The target is a polyphosphate kinase from Rhodobacterales, or possibly one domain of it. The site combines a strand surface carrying both aromatic and acidic side chains with neighbouring loops and hydrophobic patches on helices.

Target sequence: MKRILPLLLTLVMAQPLGAHPHVFIDTGLTLAFGPEGRLQRVKVIWIYDAFYSLLITQDMDLDQDGDGLLNPDEKAQLTGFDMQWVEGFNGDLVITQEGQELALSGPQDVTATFVEGQIVTTHWRDVTQDTAGSGTYEVTPYDASYYTAYEVTLPVEILGADQCRSRIAMPDITADLDALRQELFALDRQAQPEDAGLPNIGAKFADKVVVTCASS

The starting design, a 65-residue helical minibinder: MSLKEIFAEYAERAVKFFGLENAIIVAGEAQAAYFRSQGMTEEEIDELLKEVEDEFIRRYEERRR

Structure prediction before any mutation:
Amino acid sequence: MKRILPLLLTLVMAQPLGAHPHVFIDTGLTLAFGPEGRLQRVKVIWIYDAFYSLLITQDMDLDQDGDGLLNPDEKAQLTGFDMQWVEGFNGDLVITQEGQELALSGPQDVTATFVEGQIVTTHWRDVTQDTAGSGTYEVTPYDASYYTAYEVTLPVEILGADQCRSRIAMPDITADLDALRQELFALDRQAQPEDAGLPNIGAKFADKVVVTCASS
Amino acid sequence: MSLKEIFAEYAERAVKFFGLENAIIVAGEAQAAYFRSQGMTEEEIDELLKEVEDEFIRRYEERRR
């Protein structure tokens, strides 16, 4: 697991939460460009599915009244629960420009809230290397082990770059991809796909945000 | 959200990844594990799951028309 989770929640998640994937996240992105037309920062919005949100808030002993609301102290406890990343974790986000993977900072400016029974978090990532001022970016949110399924269902916003446009390319469901889904379903629910010969399987099911920027 | 709504939302998302028949199995197992962790008996769990499954199937079939 790439994120540190409470021990009790890990045991519940490892037991019968379902086949891979186990967690569903609605994902939104803001791509912030600098004055030279280079991508500088990315905001990531995660809305956790309501079942996972229930497990997290129970494990953290939050929402004591059961009314789906958190007071300010409870919200403060929730902030950062998903941001204690192990060394080398890429944040389940890969950005390439013309095929070259961009280096990203760890999470910054972290927020958390709780809306209608679902945890909503945001964080920013800086692009920590120089990029070209034009070309095509591909932003791919995914978990390589496919424990978490990210879907780009929230807005993708571009700031500071009128010459750029985005579109969402969803995976093309072929017979081969459907066979992989069936193989994942048959997998022991506690097994890791990479240990069963399915490394980087999550990339095959990922939504891809394609950002095309004209020369400026 | 109520527990019923939470599990219905989870089941609906599971259909996309597993198909209807398998999604019912996966969602039912997740619900059973949760209710068991809350101290419910297997008999209580079985009755609750049947009601939830019937409602989920009804909603799914209505969408297909």

The binder's first helix runs past target Phe51 and over the strand residues Phe24, Asp26, Ala149 and Glu151. Its second helix reaches target Phe185 and Arg189, as well as the helical patch from Phe51 to Gln58. Every structure and binding outcome here is computed, and nothing has been measured. Each step changes the parent, meaning the best design so far.

Step 1 makes F7A/F17H, both in the first helix, and predicted binding is weaker. Binder Phe7 rests against target Phe51, a contact that alanine gives up. His17 keeps most of Phe17's neighbours, leaving target Glu151 but adding a hydrogen bond to Tyr146. The lost aromatic contact is a plausible cost, although this pair alone cannot assign blame. The start remains the parent.

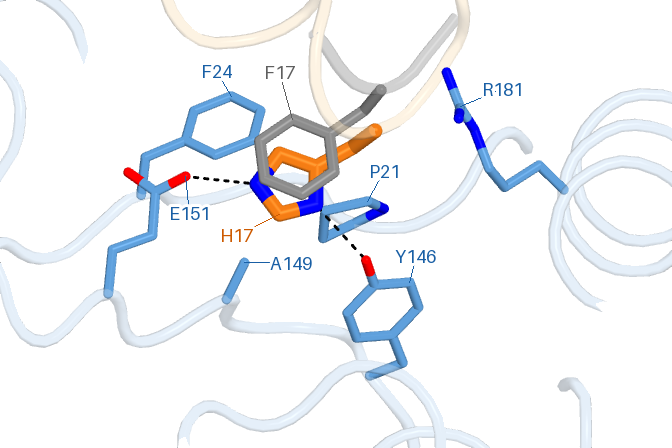
F17H, with the old side chain in gray, the new one in orange, and target residues including Phe24, Tyr146 and Glu151 in blue. These views use one predicted model apiece and draw its polar contacts as dashes; only those that persist from model to model count as bonds in the text.

Step 2, F18P/E29R, is predicted to be very harmful. In the parent, Phe18 in the first helix sits against target Ala19, His20, Pro21 and Phe185, while Glu29 in the second forms a salt bridge with target Arg189. The variant cannot be placed reliably. Proline removes a ring and may distort the helix, and arginine may repel Arg189, so either could contribute. Both are dropped.

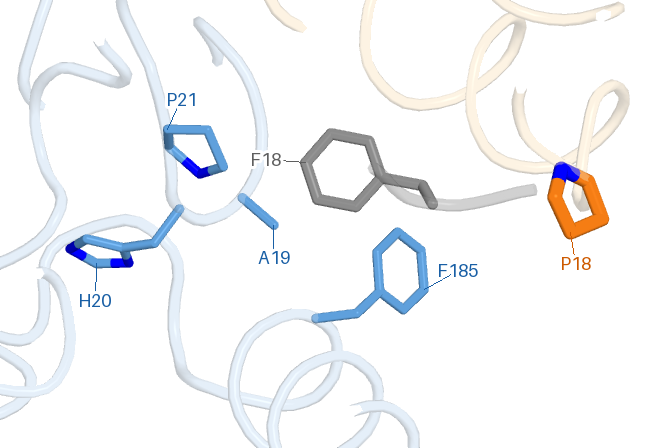
F18P overlaid on the parent's pose, beside target Ala19, His20, Pro21 and Phe185.

With I6P in step 3, the design is expected to be a weaker binder. Binder Ile6 covers target Ala50 and Phe51, whereas the proline variant's placement is too uncertain to read contacts from. Proline lacks the backbone NH that a helix uses for hydrogen bonding, so it probably disturbs the first helix. Ile6 stays.

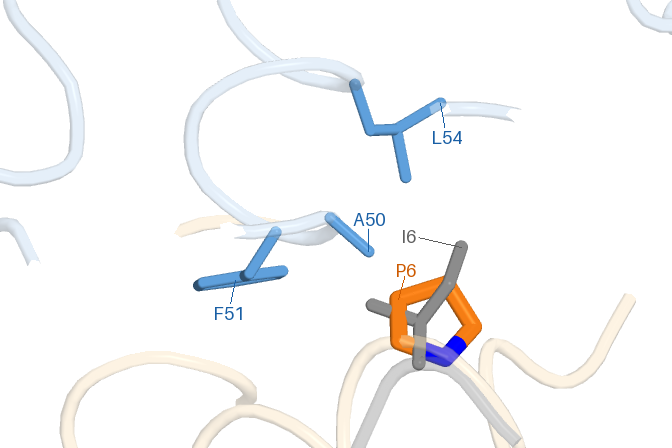
I6P near target Ala50, Phe51 and Leu54.

Step 4 tries Y34T in the second helix, and predicted binding weakens. Binder Tyr34 lies across target Phe51, Leu54 and Leu55 and hydrogen-bonds to Gln58. Threonine only grazes Phe51 and Leu55. It also carries a hydroxyl, but seems too short to cover the greasy patch and reach its polar edge, so the parent keeps tyrosine.

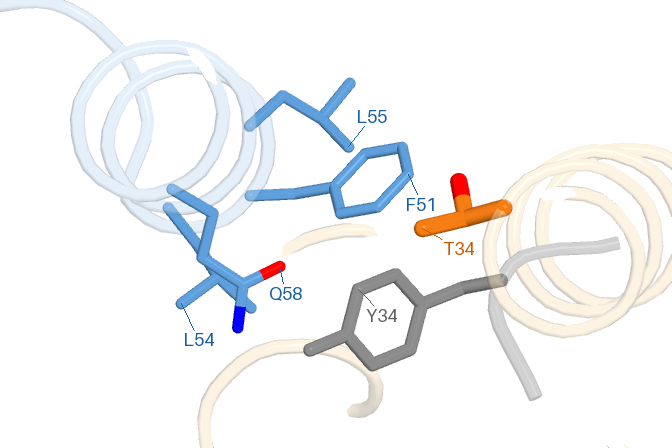
Y34T with target Phe51, Leu54, Leu55 and Gln58.

Step 5 makes F17H alone, which is predicted to be helpful. Binder Phe17 packs among target Pro21, Phe24, Tyr146, Ala149 and Glu151. Histidine still touches Phe24 and Ala149, and it hydrogen-bonds to Tyr146 and Glu151, suggesting that a polar ring suits this partly polar pocket. It also points to F7A as the liability in step 1. F17H joins the parent.

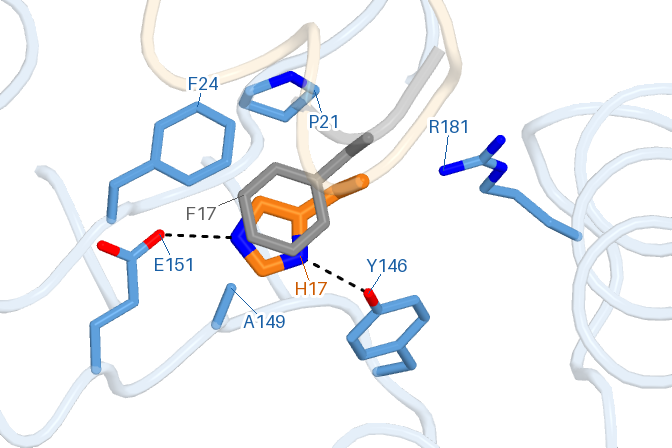
F17H among target Pro21, Phe24, Tyr146, Ala149 and Glu151.

L3H/E29V, in step 6, is predicted to be harmless, with no real gain. Binder position 3, early in the first helix, only brushes target Leu54 as either residue. Val29 trades the salt bridge to target Arg189 for contact with Gln15. That bridge may be dispensable, unless the new contact or His3 compensates. Neither change is carried forward.

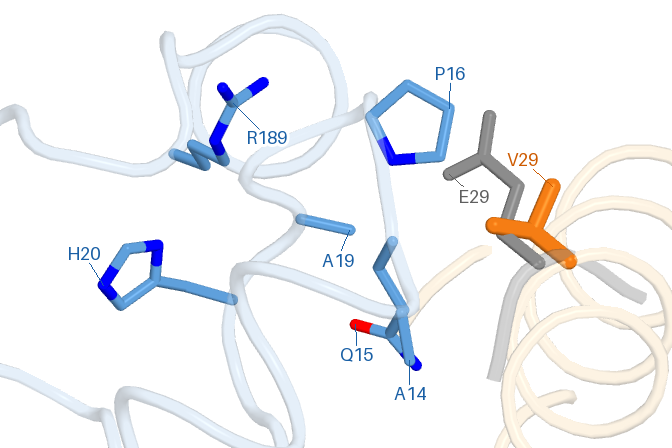
E29V with target residues including Gln15 and Arg189.

Step 7 combines I25T/Y34R in the second helix, and predicted binding is much weaker. The parent's Ile25 leans on target Phe185 and its Tyr34 covers the patch around target Leu55, but the variant has no dependable docked position. Both changes bring more polar groups to hydrophobic surfaces, a likely cost that cannot be divided between them. The parent stands.

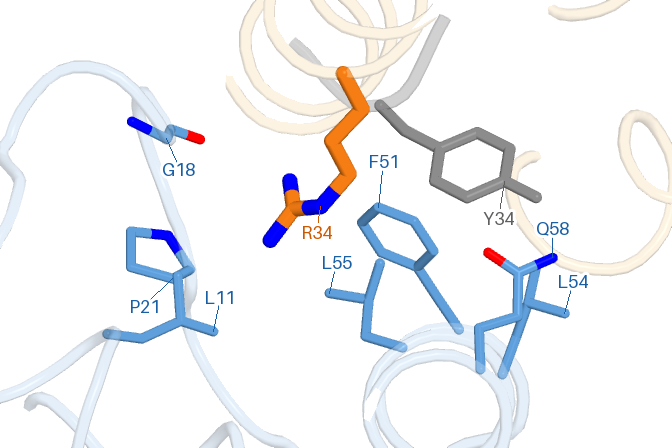
Y34R superimposed on the parent's pose, near target Phe51, Leu54, Leu55 and Gln58.

Step 8 combines R13K/F35L, and predicted binding is much stronger. In the first helix, Lys13 keeps arginine's contact with target Phe24 and its salt bridge to Asp26, but not the bridge to Glu151. Binder position 35, in the second helix, has no lasting target contact before or after.

The binder also shifts. Its His17 exchanges the earlier hydrogen bonds for backbone ones to target Tyr146 and Arg181, its Lys16 loses a backbone bond to Arg181, and its Phe18 reaches target Phe24. This new seating may account for the gain, but neither change can be credited alone. Both enter the parent.

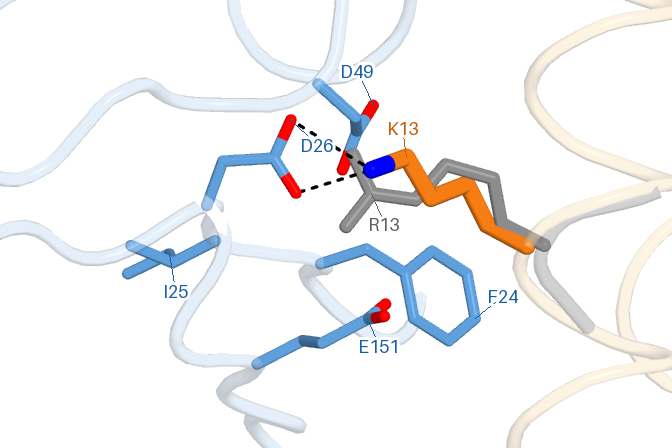
R13K beside target Phe24, Asp26 and Glu151.

In step 9, H17W is predicted to be harmful. Tryptophan adds packing against target Pro21 and Tyr146 but lacks the backbone hydrogen bonds seen with histidine. The binder moves, bringing its Glu9 near the like-charged target Asp49, while its Phe18 leaves target His22, Phe24 and Tyr146 for Ala19 and His20. The larger ring seems to fit only at its neighbours' expense, and His17 is retained.

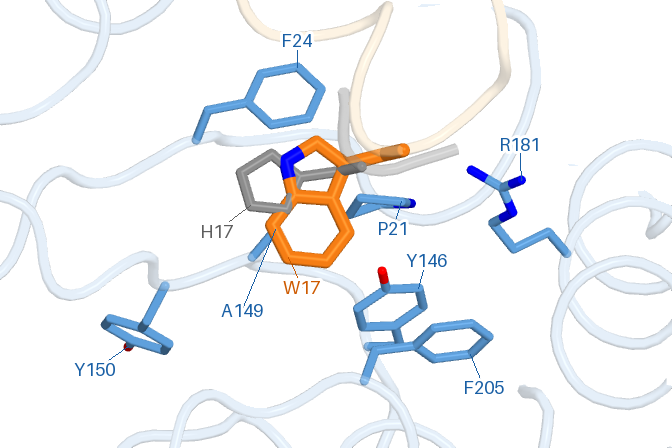
H17W among target Pro21, Phe24, Tyr146, Ala149 and Arg181.

A30D/Q38L in step 10 gives what is expected to be a weaker binder. Ala30, in the second helix, nestles against target Pro21 and Phe51, and aspartate replaces that with a hydrogen bond to His22. Binder Leu38 loses glutamine's faint touch on target Gln58. Putting a charge in a nonpolar spot may cost more than the bond repays, though A30D is not tested alone. Neither is kept.

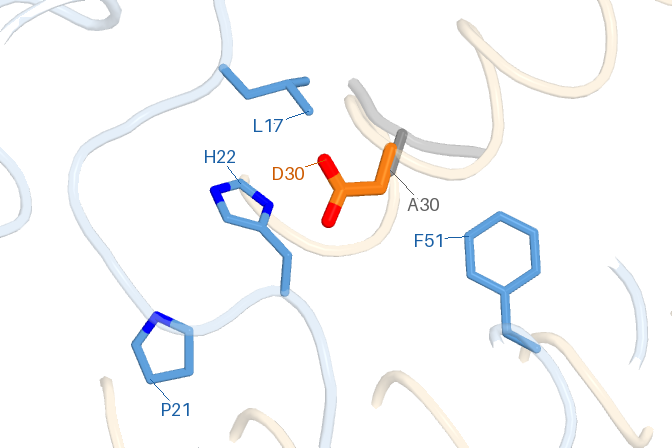
A30D with target Leu17, Pro21, His22 and Phe51.

Step 11 introduces S37M in the second helix, and predicted binding is weaker. Serine just skims target Leu11, whereas methionine settles against Leu8, Leu11 and Val12. Meanwhile binder His17 loses its backbone bonds, despite gaining other contacts, and binder Phe18 leaves target His22. Extra packing at the edge may not make up for a disturbed centre. Ser37 remains.

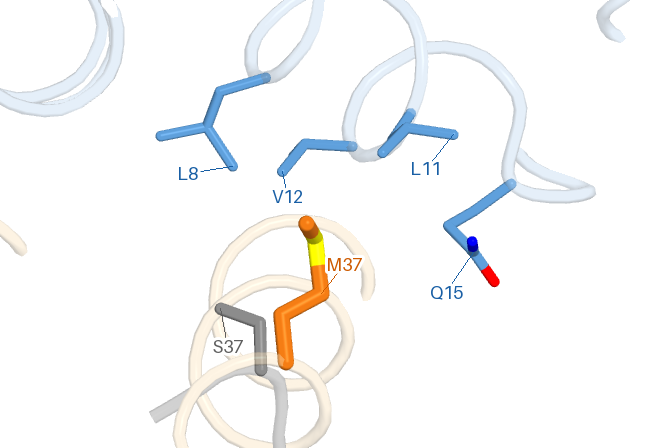
S37M next to target Leu8, Leu11, Val12 and Gln15.

Step 12, F7I, is predicted to be very harmful. Both side chains touch target Phe51, so the local contacts do not explain so large a drop. Farther along the binder, His17 and Phe18 lose the same contacts as in step 11. Taken with F7A, this suggests that position 7 needs phenylalanine's flat ring as well as its hydrophobicity. The parent is unchanged.

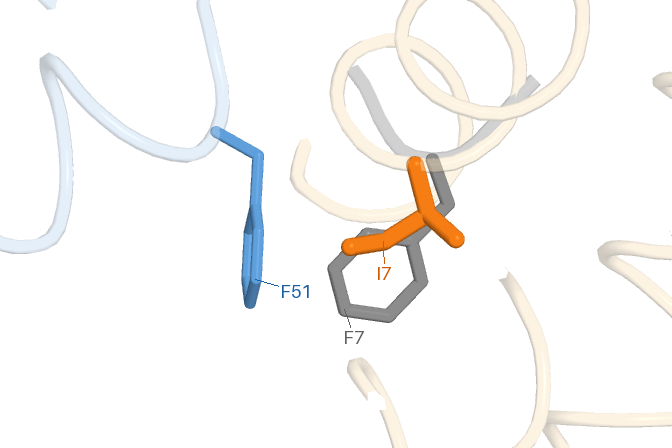
F7I against target Phe51.

With A8V in step 13, the design is expected to be a stronger binder. Neither residue at this first-helix position makes a persistent target contact. The pose shifts and binder Ala30 loses contact with target Phe51, which offers no clear reason for the gain. An effect on the binder's own packing is possible but unproven. A8V is carried forward.

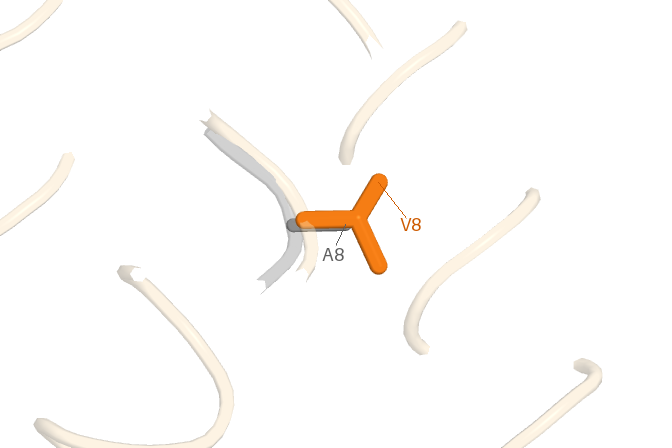
A8V, with no target residue near enough to be drawn.

Step 14 puts phenylalanine back with H17F, and predicted binding weakens. The ring keeps target Phe24 and Ala149 and picks up Pro21, but the pose shifts, and the Glu151 contact and backbone bonds to Tyr146 and Arg181 disappear. As in step 5, the smaller polar ring appears to suit this pocket better, so His17 stays.

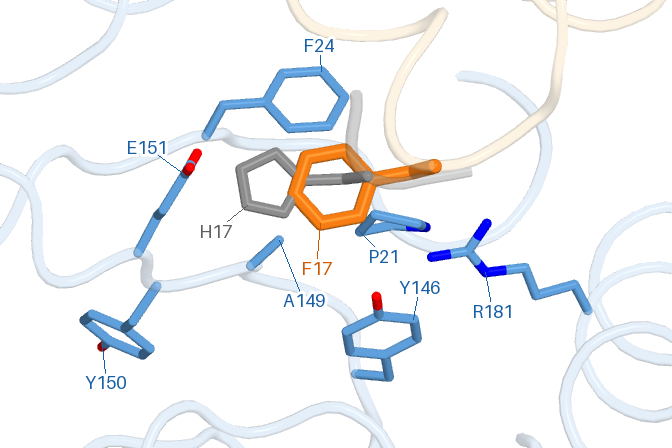
H17F with target Pro21, Phe24, Tyr146, Glu151 and Arg181.

L49Y, in step 15, is predicted to be harmful. This position in the binder's third helix has no stable target contact as either residue. The pose nevertheless moves, and the backbone bond to target Arg181 passes from binder His17 to Lys16. Tyrosine might alter how the helices pack together, but the contacts leave the cause open. Leu49 is retained.

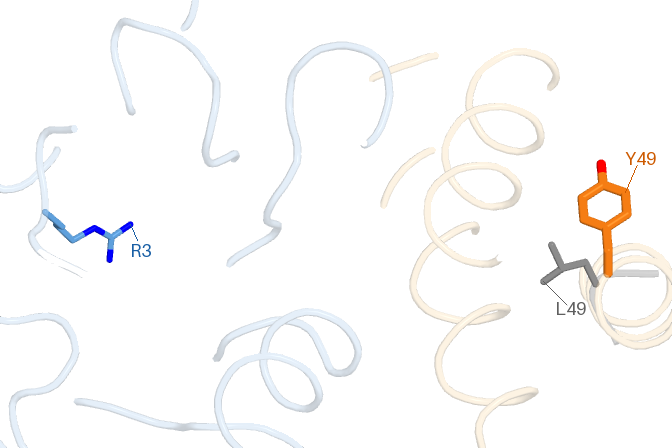
L49Y, shown with target Arg3.

Step 16 pairs Y10H/N22F, and predicted binding is weaker. In the first helix, His10 still meets target Phe24 and Phe51 but loses tyrosine's contact with Asp49 and its hydrogen bond to the His22 backbone. In the second, Phe22 keeps asparagine's contact with target Phe185 and adds Gln182. Losing tyrosine's reach is a plausible cause, though the paired change and a shifted pose leave that uncertain. Both are dropped.

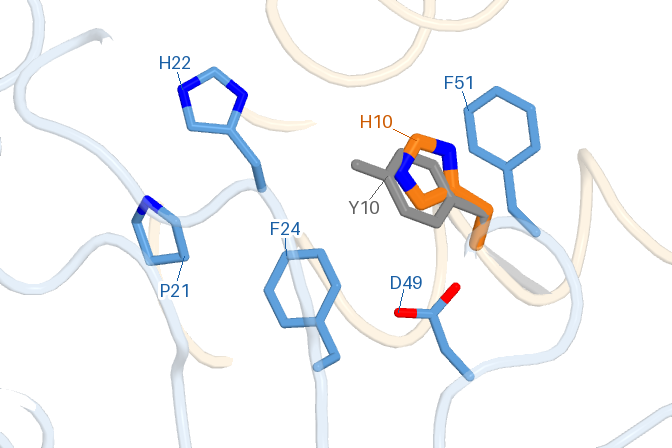
Y10H near target His22, Phe24, Asp49 and Phe51.

Step 17 makes F18Y, and predicted binding is about the same. Binder Phe18 contacts target His22, Phe24, Tyr146 and Phe185, with a backbone bond to Arg181. In a shifted pose, tyrosine keeps Phe185 and turns to His20 and Pro21, hydrogen-bonding to their backbone. The new interactions seem roughly to offset those lost, and the parent keeps Phe18.

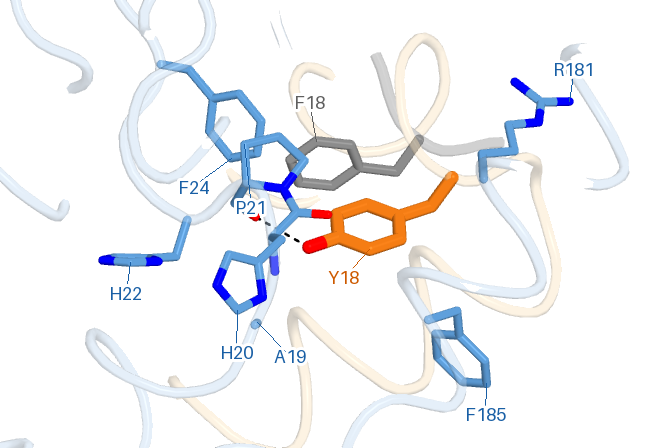
F18Y with target His20, Pro21, His22, Phe24 and Phe185.

The best design overall is the one from step 13, carrying A8V/R13K/F17H/F35L. Its predicted binding is much stronger than the start's, and its interface is modelled with confidence.

Its sequence: MSLKEIFVEYAEKAVKHFGLENAIIVAGEAQAAYLRSQGMTEEEIDELLKEVEDEFIRRYEERRR

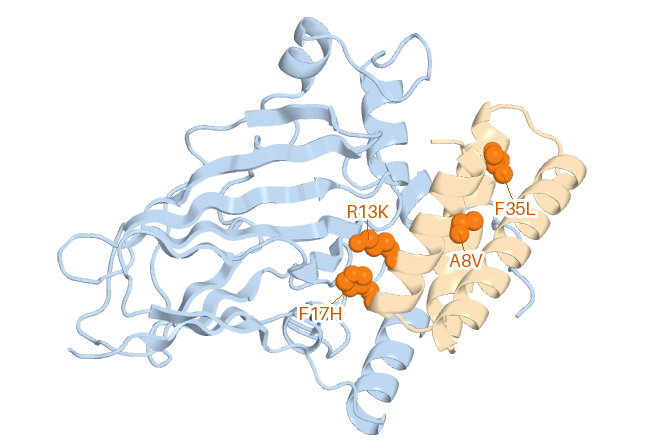
The final complex, with the target in pale blue, the binder in pale orange and the side chains changed from the start as orange spheres.

Against this target, the predictions favor aromatic cover around target Phe51 and Phe24. On the binder, that means phenylalanine at 7, phenylalanine or tyrosine at 18, and tyrosine at 34 and probably 10, where it combines packing with a hydrogen bond. Ile6 and a small nonpolar residue at 30 appear to support these. Position 17 does better with histidine's compact polar ring than with phenylalanine or tryptophan. Binder Lys13 and Lys16 pair with target Asp26 and Glu151, although Lys13 is favored only as tested, together with Leu35.

The predictions argue against proline in the first helix, against trading the interface rings at 7 and 34 for non-aromatic side chains, and more tentatively against charges facing the hydrophobic patches. They do not reward added contact for its own sake, as Met37 shows. Even binder positions off the interface, such as 8 and 49, can move the modelled pose, so judge each change by the whole interface.